# Fitting a minibinder to a THIF-type domain

How does a small protein cover a surface where nonpolar side chains lie among charged groups and exposed backbone? Burying hydrocarbon is generally rewarding, but a polar group stripped of water needs a new partner. That is the problem posed by our target, a THIF-type NAD/FAD binding fold domain-containing protein from Neognathae.

Target sequence, possibly a single domain: RQRSAGEGGGNSEMIKAELLTLTECFCHRLRASRVLLVGMKGLGAEVAKNLILAGVKGLTMLDHQQVSAEDTRAQFLIPAGSLGRNRAEASLERAQNLNPMVDVKADAESVESKPEEFFTQFDAVRAAGGEKGRRRRGLLTYS

Starting binder, 63 residues: GPFLSKEEYKKLIPILREALEIFRKEGDPEAERTARNALAFAEASEKDDWIMVEEFVDLVLNQ

Structure prediction before any mutation:
Amino acid sequence: RQRSAGEGGGNSEMIKAELLTLTECFCHRLRASRVLLVGMKGLGAEVAKNLILAGVKGLTMLDHQQVSAEDTRAQFLIPAGSLGRNRAEASLERAQNLNPMVDVKADAESVESKPEEFFTQFDAVRAAGGEKGRRRRGLLTYS
Amino acid sequence: GPFLSKEEYKKLIPILREALEIFRKEGDPEAERTARNALAFAEASEKDDWIMVEEFVDLVLNQ
């Protein structure tokens, strides 16, 4: 915002101004975006961190499964003593602390239980971990 | 939106890298941090695909 396309001089400043404008446009669209992240195992935590630090407008972490012993070792957003809690809910506090400006929400239901209207609030969906995200006719793979 | 194809991220990544270097040289730490985080997002997103909401609904809920 403090950089504008008209502030440069000469050819080098004009090329620089274009690069900065493209960068600012991309960042602005990120800040305007609401994302649904399905699956909060270790990969999901990494994706969540990436989205939150990038400064999206909002992130909903959807996972119906409970924290396992393996999750306590492998998923860095889950605090000690969370065994048996919903995995998304257990991740919420640490996820929010990464960037308080992001509207972070946890949702403990399954993706299959959600009405179609639920999905209209999001600009994009990322599936991370779990068989629903495997390549089944165009679904994202959890490679 | 910012949820692009892998090919589009490949084109965007060098632009973000150049912007990051420009911000470092000019000493604009807020812009530098923003560009760094956008670059990290783009690099991560090049590895995996995003699904637009309409496509996701078709593939998961209407099968």
């Amino acid at each position: 915002r403090q950089r504008s396309a008209g502030e440069g001089g000469g050819n080098s400043e004009m090329i620089k101004a274009e690069l900065l404008t493209l960068t600012e446009c991309f960042c602005h669209r990120l800040r305007a975006s609401r994302v649904l992240l399905v699956g909060m195992k270790g990969l999901g935590a990494e994706v969540a961190k990436n989205l939150i630090l990038a400064g999206v407008k909002g992130l909903t972490m959807l996972d119906h499964q409970q924290v396992s012993a393996e999750d306590t070792r492998a998923q860095f957003l889950i605090p000690a003593g969370s065994l048996g809690r919903n995995r998304a809910e257990a991740s919420l506090e640490r996820a929010q602390n990464l960037n308080p400006m992001v509207d972070v929400k946890a949702d403990a239901e399954s993706v299959e239980s959600k009405p179609e209207e639920f999905f209209t609030q999001f600009d994009a969906v990322r599936a991370a971990g779990g068989e629903k995200g495997r390549r089944r006719r165009g679904l994202l793979t959890y490679s | 939106g910012p949820f692009l194809s892998k090919e589009e991220y490949k084109k965007l990544i060098p632009i973000l890298r150049e912007a990051l270097e420009i911000f470092r040289k000019e000493g604009d730490p807020e812009a530098e941090r923003t560009a760094r985080n956008a670059l990290a997002f783009a690099e991560a997103s090049e590895k995996d695909d995003w699904i637009m909401v309409e496509e996701f609904v078709d593939l998961v809920l209407n099968q």

All structures and binding effects here come from calculation, and none is an experimental observation. Each candidate is made from the parent sequence, meaning the best design so far, and is compared with it. Mutations are always in the binder.

## The central loop and helix 2

What happens with W50→Y, in the loop between binder helices 2 and 3?

Result: Predicted affinity decreases, and the parent sequence stays. The tryptophan lies against target V35, L51, A124, V125 and R126. Tyrosine loses V35 and V125, and binder V57 also parts from target F119. The smaller ring probably cannot span the same surface.

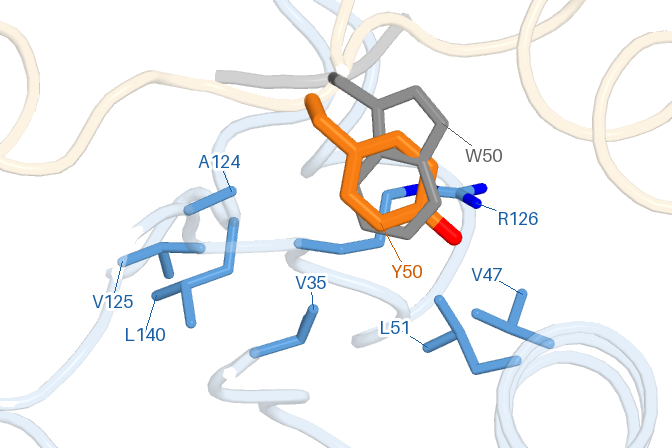
W50→Y near target V35, L51, V125 and R126, with the old side chain gray, the new one orange and target residues blue. These views use one predicted model apiece and draw its polar contacts as dashes; the description keeps to bonds found in a majority of the models.

How about F41→Y/I51→V, which adds a hydroxyl in helix 2 and trims a loop side chain?

Result: The pair is computed to be strongly unfavorable. In the parent sequence, F41 nestles among target F26, L30, L51 and A54, while I51 forms a backbone hydrogen bond with target V125. The candidate cannot be placed reliably. Burying a hydroxyl may be costly, but either mutation could be responsible.

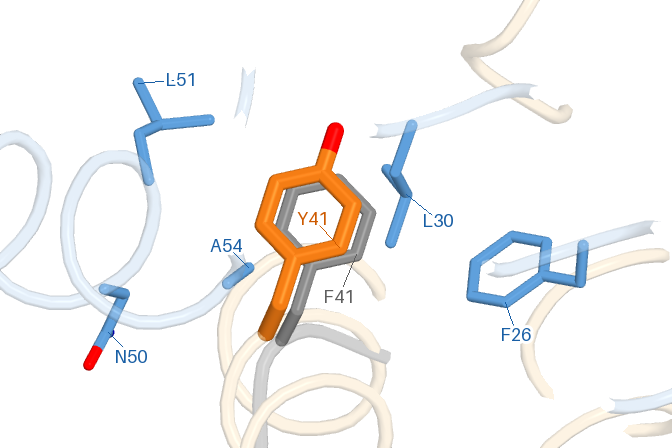
F41→Y among target F26, L30, L51 and A54.

What if the loop takes W50→I/M52→S?

Result: Predicted affinity decreases sharply, and no dependable binding arrangement emerges. Binder M52 only grazes target D123 and A124, whereas W50 covers a broad patch. Losing the flat indole ring is the likelier cause, though this candidate does not separate the mutations.

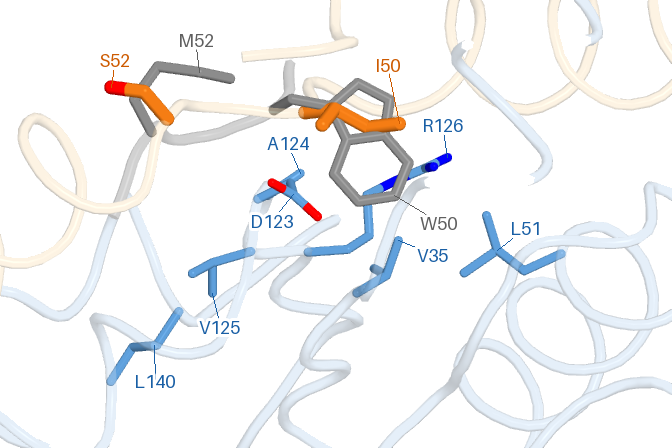
W50→I/M52→S beside target V35, L51, D123 and A124.

What does F41→Q do by itself?

Result: It is predicted to be severely damaging, leaving the binder's position unresolved. Glutamine brings a polar amide where the phenyl ring meets target F26, L30, L51 and A54. Because this mutation stands alone, we can infer that the nonpolar ring matters here.

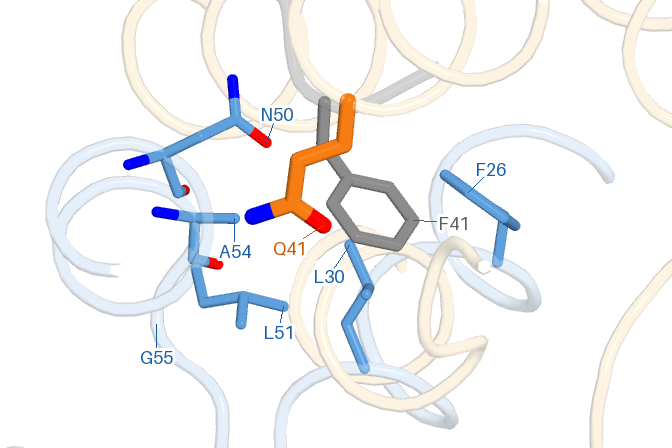
F41→Q overlaid on the parent pose, with target F26, L30, L51 and A54.

## The N-terminal loop and the helical faces

How does the N-terminal loop respond to P2→D?

Result: The calculation strongly disfavors it and finds no convincing complex. The proline rests on target F26, R29 and L30. Aspartate could in principle pair with that arginine, but the cost of placing a charge beside the hydrophobic residues plausibly dominates.

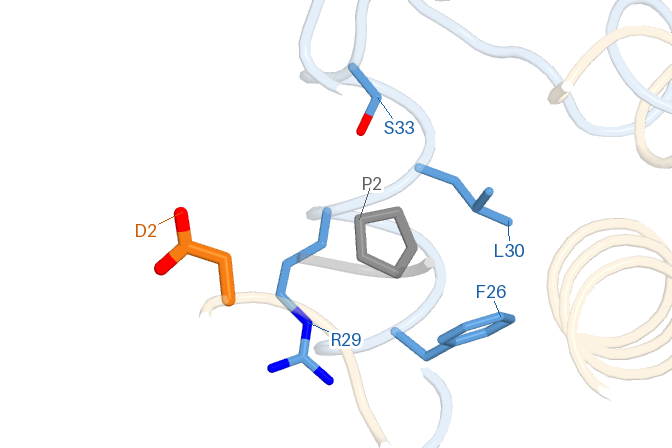
P2→D overlaid on the parent pose, with target F26, R29 and L30.

What follows from L16→F in helix 1?

Result: Predicted affinity increases, and this candidate becomes the parent sequence. Phenylalanine touches target T23 and F26 just as leucine does, perhaps fitting the neighboring aromatic ring better. Elsewhere, binder F3 gains target L30 and binder A44 gains target N50, while binder A19, I22 and N37 lose packing against target T23, L20 and L53, respectively. The benefit may therefore involve a wider resettling.

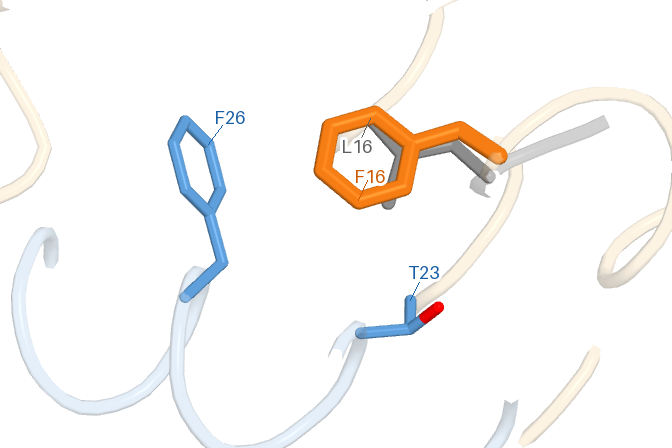
L16→F next to target T23 and F26.

What about F3→L/L59→F, removing a ring near one end and adding one in helix 3?

Result: This exchange is computed to be highly unfavorable, with no trustworthy placement. Binder F3 had covered target L30, S33, V35 and A124, and L59 had touched target L139. Leucine may underfill the first site or phenylalanine may crowd the second.

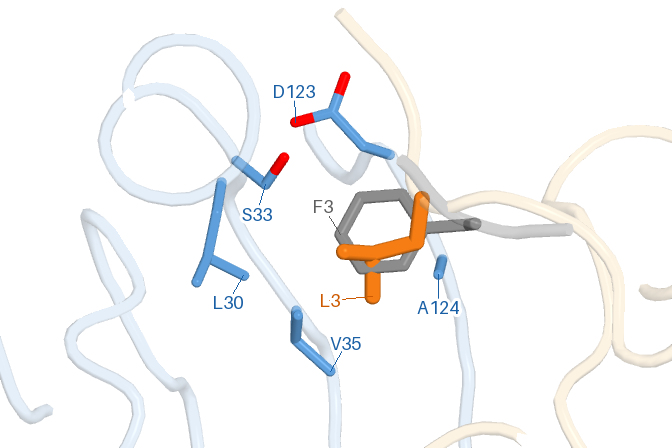
F3→L among target L30, S33, V35 and A124.

How does helix 2 fare with the larger side chains of A38→T/F41→W?

Result: Predicted affinity decreases steeply, and the bound geometry is uncertain. Binder A38 sits at the edge of contact with target T23, F26 and C27, and F41 already lies against target F26 and L30. Crowding is plausible, as is threonine's poorer fit to a helix, but neither is isolated.

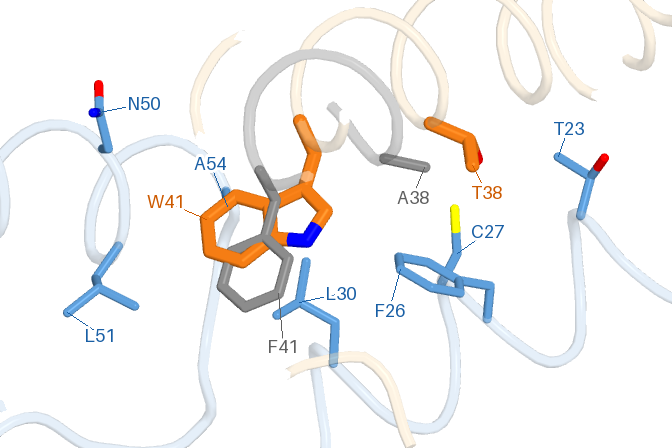
A38→T/F41→W with target T23, F26, C27, L30 and L51.

What comes of A31→D/F56→L, in helices 2 and 3?

Result: The combination is heavily disfavored by the calculation, which yields no reliable complex. Binder A31 merely brushes target L20, while F56 reaches target V111, F119, V125 and L139. Shrinking that well-surrounded ring is a reasonable suspect, although the added charge may contribute.

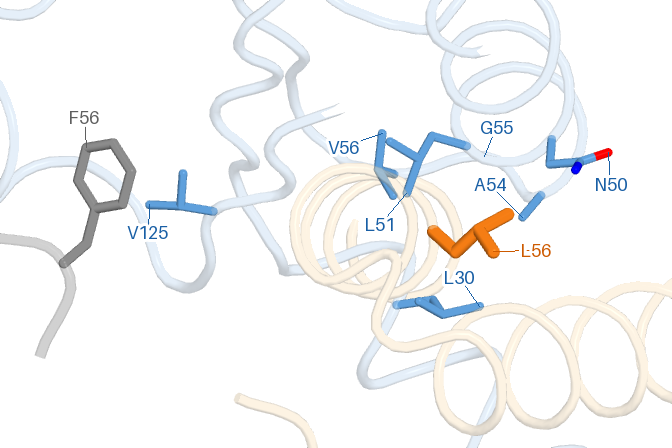
F56→L overlaid on the parent pose, with target L30, L51, A54 and V125.

What do we expect from F23→Y/V53→P, in helices 1 and 3?

Result: The pair is predicted to be advantageous, and both mutations are carried forward. Tyrosine keeps the contact with target L20 and adds a hydrogen bond to target E24. Proline retains valine's contacts with target F122, D123 and A124, though not F119 in this model, and may suit the start of a helix. Binder F3 gains target D123, binder A19 and I22 recover their packing, and binder F56 loses target L139. The credit cannot be divided between the mutations.

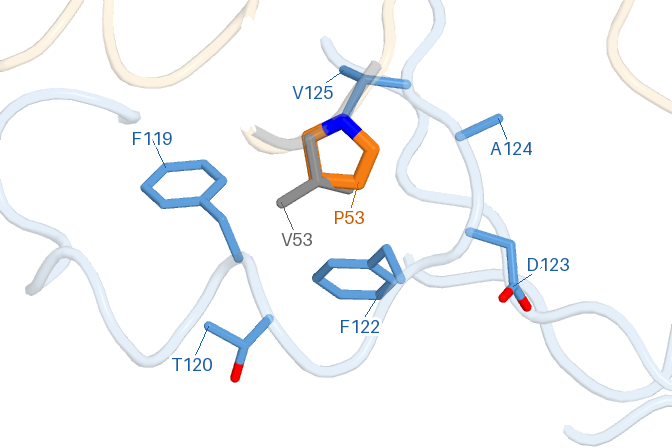
V53→P beside target F119, F122, D123 and A124.

## The rim and the end of helix 2

What is the effect of E18→A/L59→Q, in helices 1 and 3?

Result: It is predicted to be tolerated, with no clear gain, so the parent sequence stays. Alanine keeps only a trace of the glutamate's contact with target L19. Glutamine finds no lasting partner where leucine had met target R135, and binder D48 loses its salt bridge to target R126. These contacts appear to contribute little on balance.

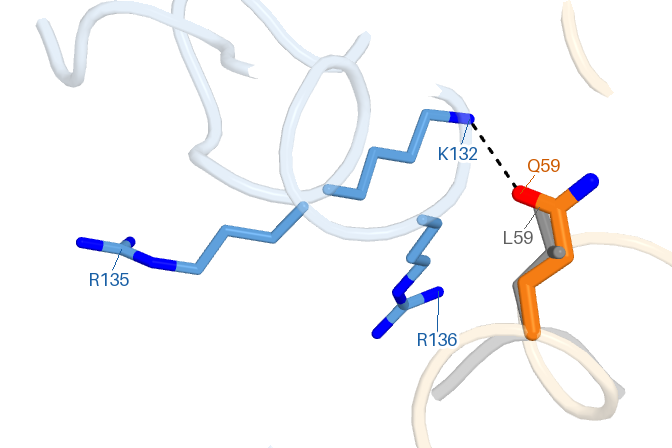
L59→Q near target K132, R135 and R136.

And G1→S/A44→Q, at the N terminus and in helix 2?

Result: The calculation favors this candidate, making it the parent sequence. Alanine had touched target N50; glutamine also reaches target V47, and a backbone hydrogen bond links it to target R126. Serine just skims target R29, where glycine had no stable contact. The longer glutamine plausibly helps, but it is not tested alone. The gain comes despite losing the salt bridge from binder E26 to target K16, and the packing of binder A38 and F41 against target F26 and A54, respectively.

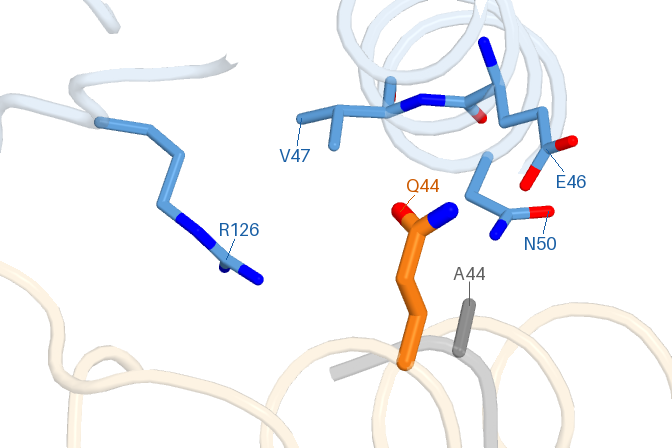
A44→Q with target V47, N50 and R126.

## The loops and their flanking helices

How does P2→A compare with the parent sequence?

Result: Predicted affinity is essentially unchanged, and proline stays. Alanine preserves the contacts with target F26, R29 and L30, although binder I15 loses target L22. Set beside the aspartate result, this suggests that small size and nonpolar character matter more than proline's ring.

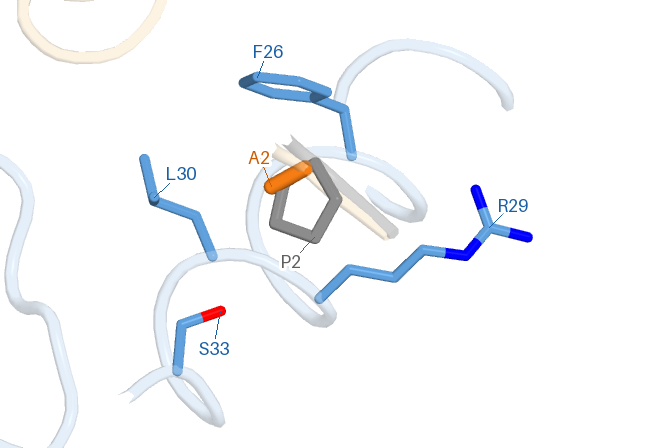
P2→A against target F26, R29 and L30.

What does W50→Y do in the present parent sequence?

Result: It is again computed to be unfavorable, and again tyrosine misses target V35 and V125. Binder F3, I51 and F56 lose packing with target D123, V125 and V38, respectively. Binder D48 regains its salt bridge to target R126 and binder F41 regains target A54, apparently without compensating.

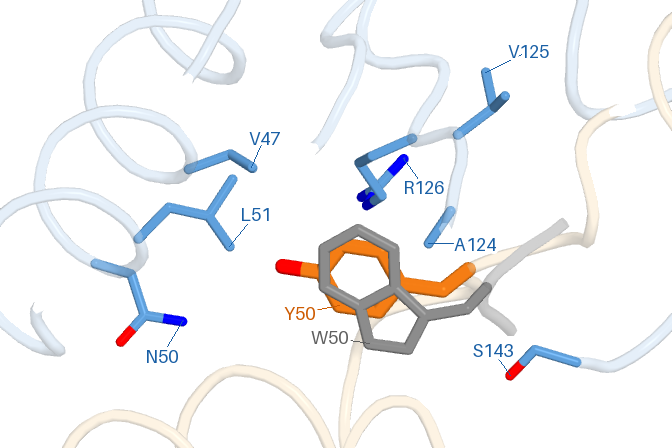
W50→Y near target L51, A124, V125 and R126.

What if the mutations are W50→Y/M52→S?

Result: Predicted affinity decreases. Tyrosine shows the same reduced footprint, while serine trades methionine's faint contact with target D123 and A124 for an equally faint one with V125. Among other shifts, binder P53 loses target A124. Since tyrosine alone is already disfavored, serine evidently offers no rescue.

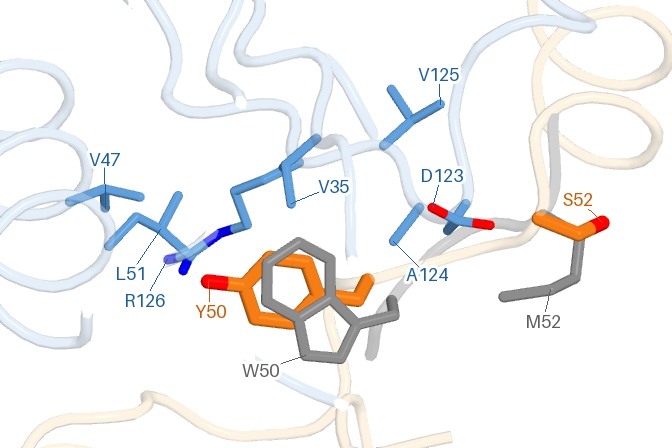
W50→Y/M52→S with target V35, L51, D123, A124 and V125.

Where does F3→I/A40→P lead?

Result: The pair is predicted to be damaging. Isoleucine keeps target A124 and makes a backbone hydrogen bond to target R29, but gives up L30, S33, V35 and D123. The loop rearranges, with binder P2 leaving its usual patch for target A124. Binder position 40 hardly meets target N50 either way, yet proline inside helix 2 could strain it, so both mutations remain suspects.

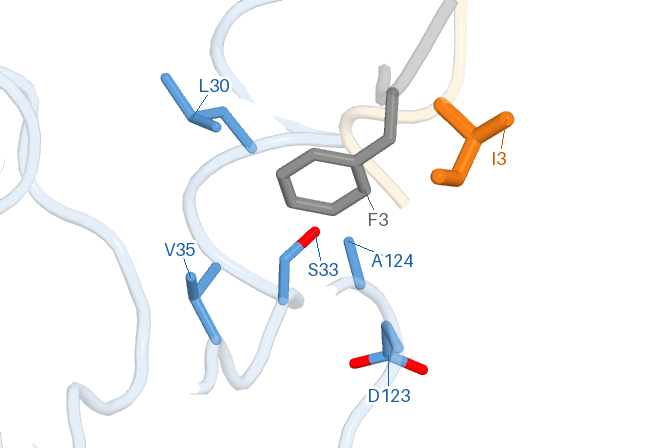
F3→I among target L30, S33, V35, D123 and A124.

What about L61→P, near the end of helix 3?

Result: It is predicted to be tolerated, but brings no clear advantage and is not kept. Leucine only brushes target E116, and proline only brushes target E112. So close to the chain's end, there is probably little packing or helix to lose.

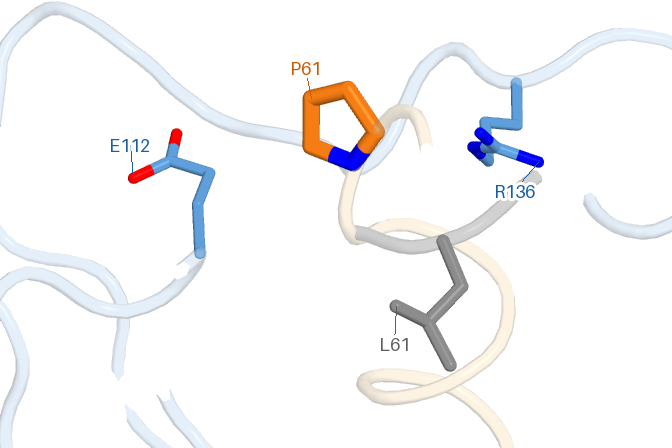
L61→P near target E112 and R136, with the parent binder overlaid on the candidate's pose.

How does the interface receive the aromatic rings of P2→Y/I15→W?

Result: They are disfavored by the calculation. Tyrosine keeps target F26 and R29 but loses L30, while tryptophan in helix 1 reaches the same target L19 and L22 as isoleucine. Binder L12 and Q44 lose target F26 and N50, respectively, though the salt bridge to target K16 returns. The extra bulk seems to disturb packing without finding new partners.

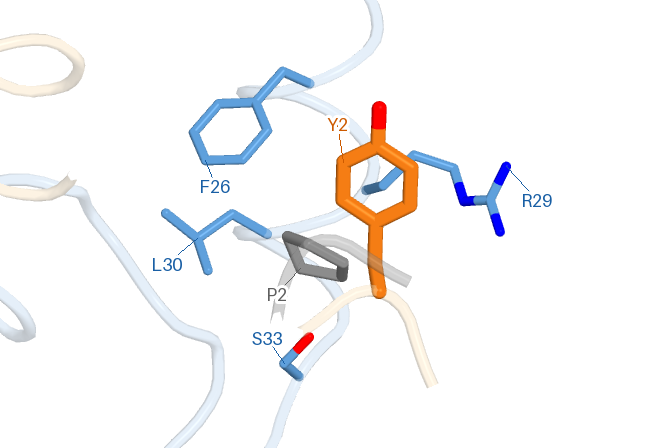
P2→Y beside target F26, R29 and L30.

What if tryptophan moves from the central loop to helix 2, through Q44→W/W50→D?

Result: Predicted affinity decreases greatly, and no credible bound structure remains. The parent's Q44 meets target V47, N50 and R126, next to the patch covered by binder W50. Aspartate is unlikely to replace an indole against target V35 and L51, even with an arginine nearby, and the new tryptophan may also crowd its site.

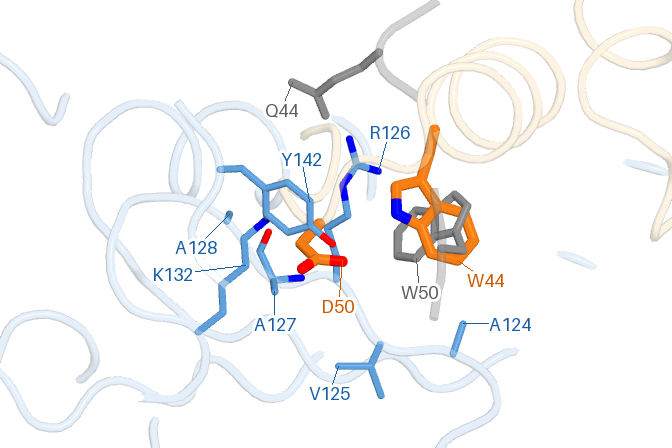
Q44→W/W50→D overlaid on the parent pose, with target A124, V125, R126 and A127.

## The whole interface

The best design carries G1→S/L16→F/F23→Y/A44→Q/V53→P and is computed to be far more favorable than the start, with a confidently predicted interface.

Its sequence: SPFLSKEEYKKLIPIFREALEIYRKEGDPEAERTARNALAFAEQSEKDDWIMPEEFVDLVLNQ

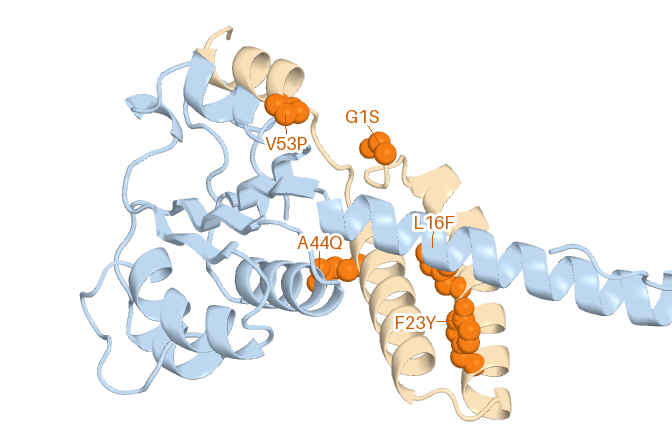
The whole complex, with the target pale blue, the binder pale orange and side chains that differ from the start as orange spheres.

What, then, does this target want? The predictions favor a hydrophobic center with closely matched shapes. The clearest cases are phenylalanine at binder position 41, against target F26, L30 and L51, and tryptophan at 50, reaching from target V35 to V125 and R126. Binder F3 and F56 also appear worth keeping, although that evidence comes from paired mutations. Binder position 2 suits a small nonpolar residue, and position 16 favors phenylalanine over leucine.

Around this center, the favored design has Y23 hydrogen bonding to target E24, Q44 reaching target V47 and R126, and P53 opening helix 3, each introduced as part of a pair. Binder positions 18, 59 and 61 tolerate the substitutions tried. The predictions argue against aspartate at 2, glutamine at 41 and a smaller side chain at 50 and, less directly, against extra bulk at 2 or 41. They favor keeping the central rings in place and putting polar groups where the target offers a partner.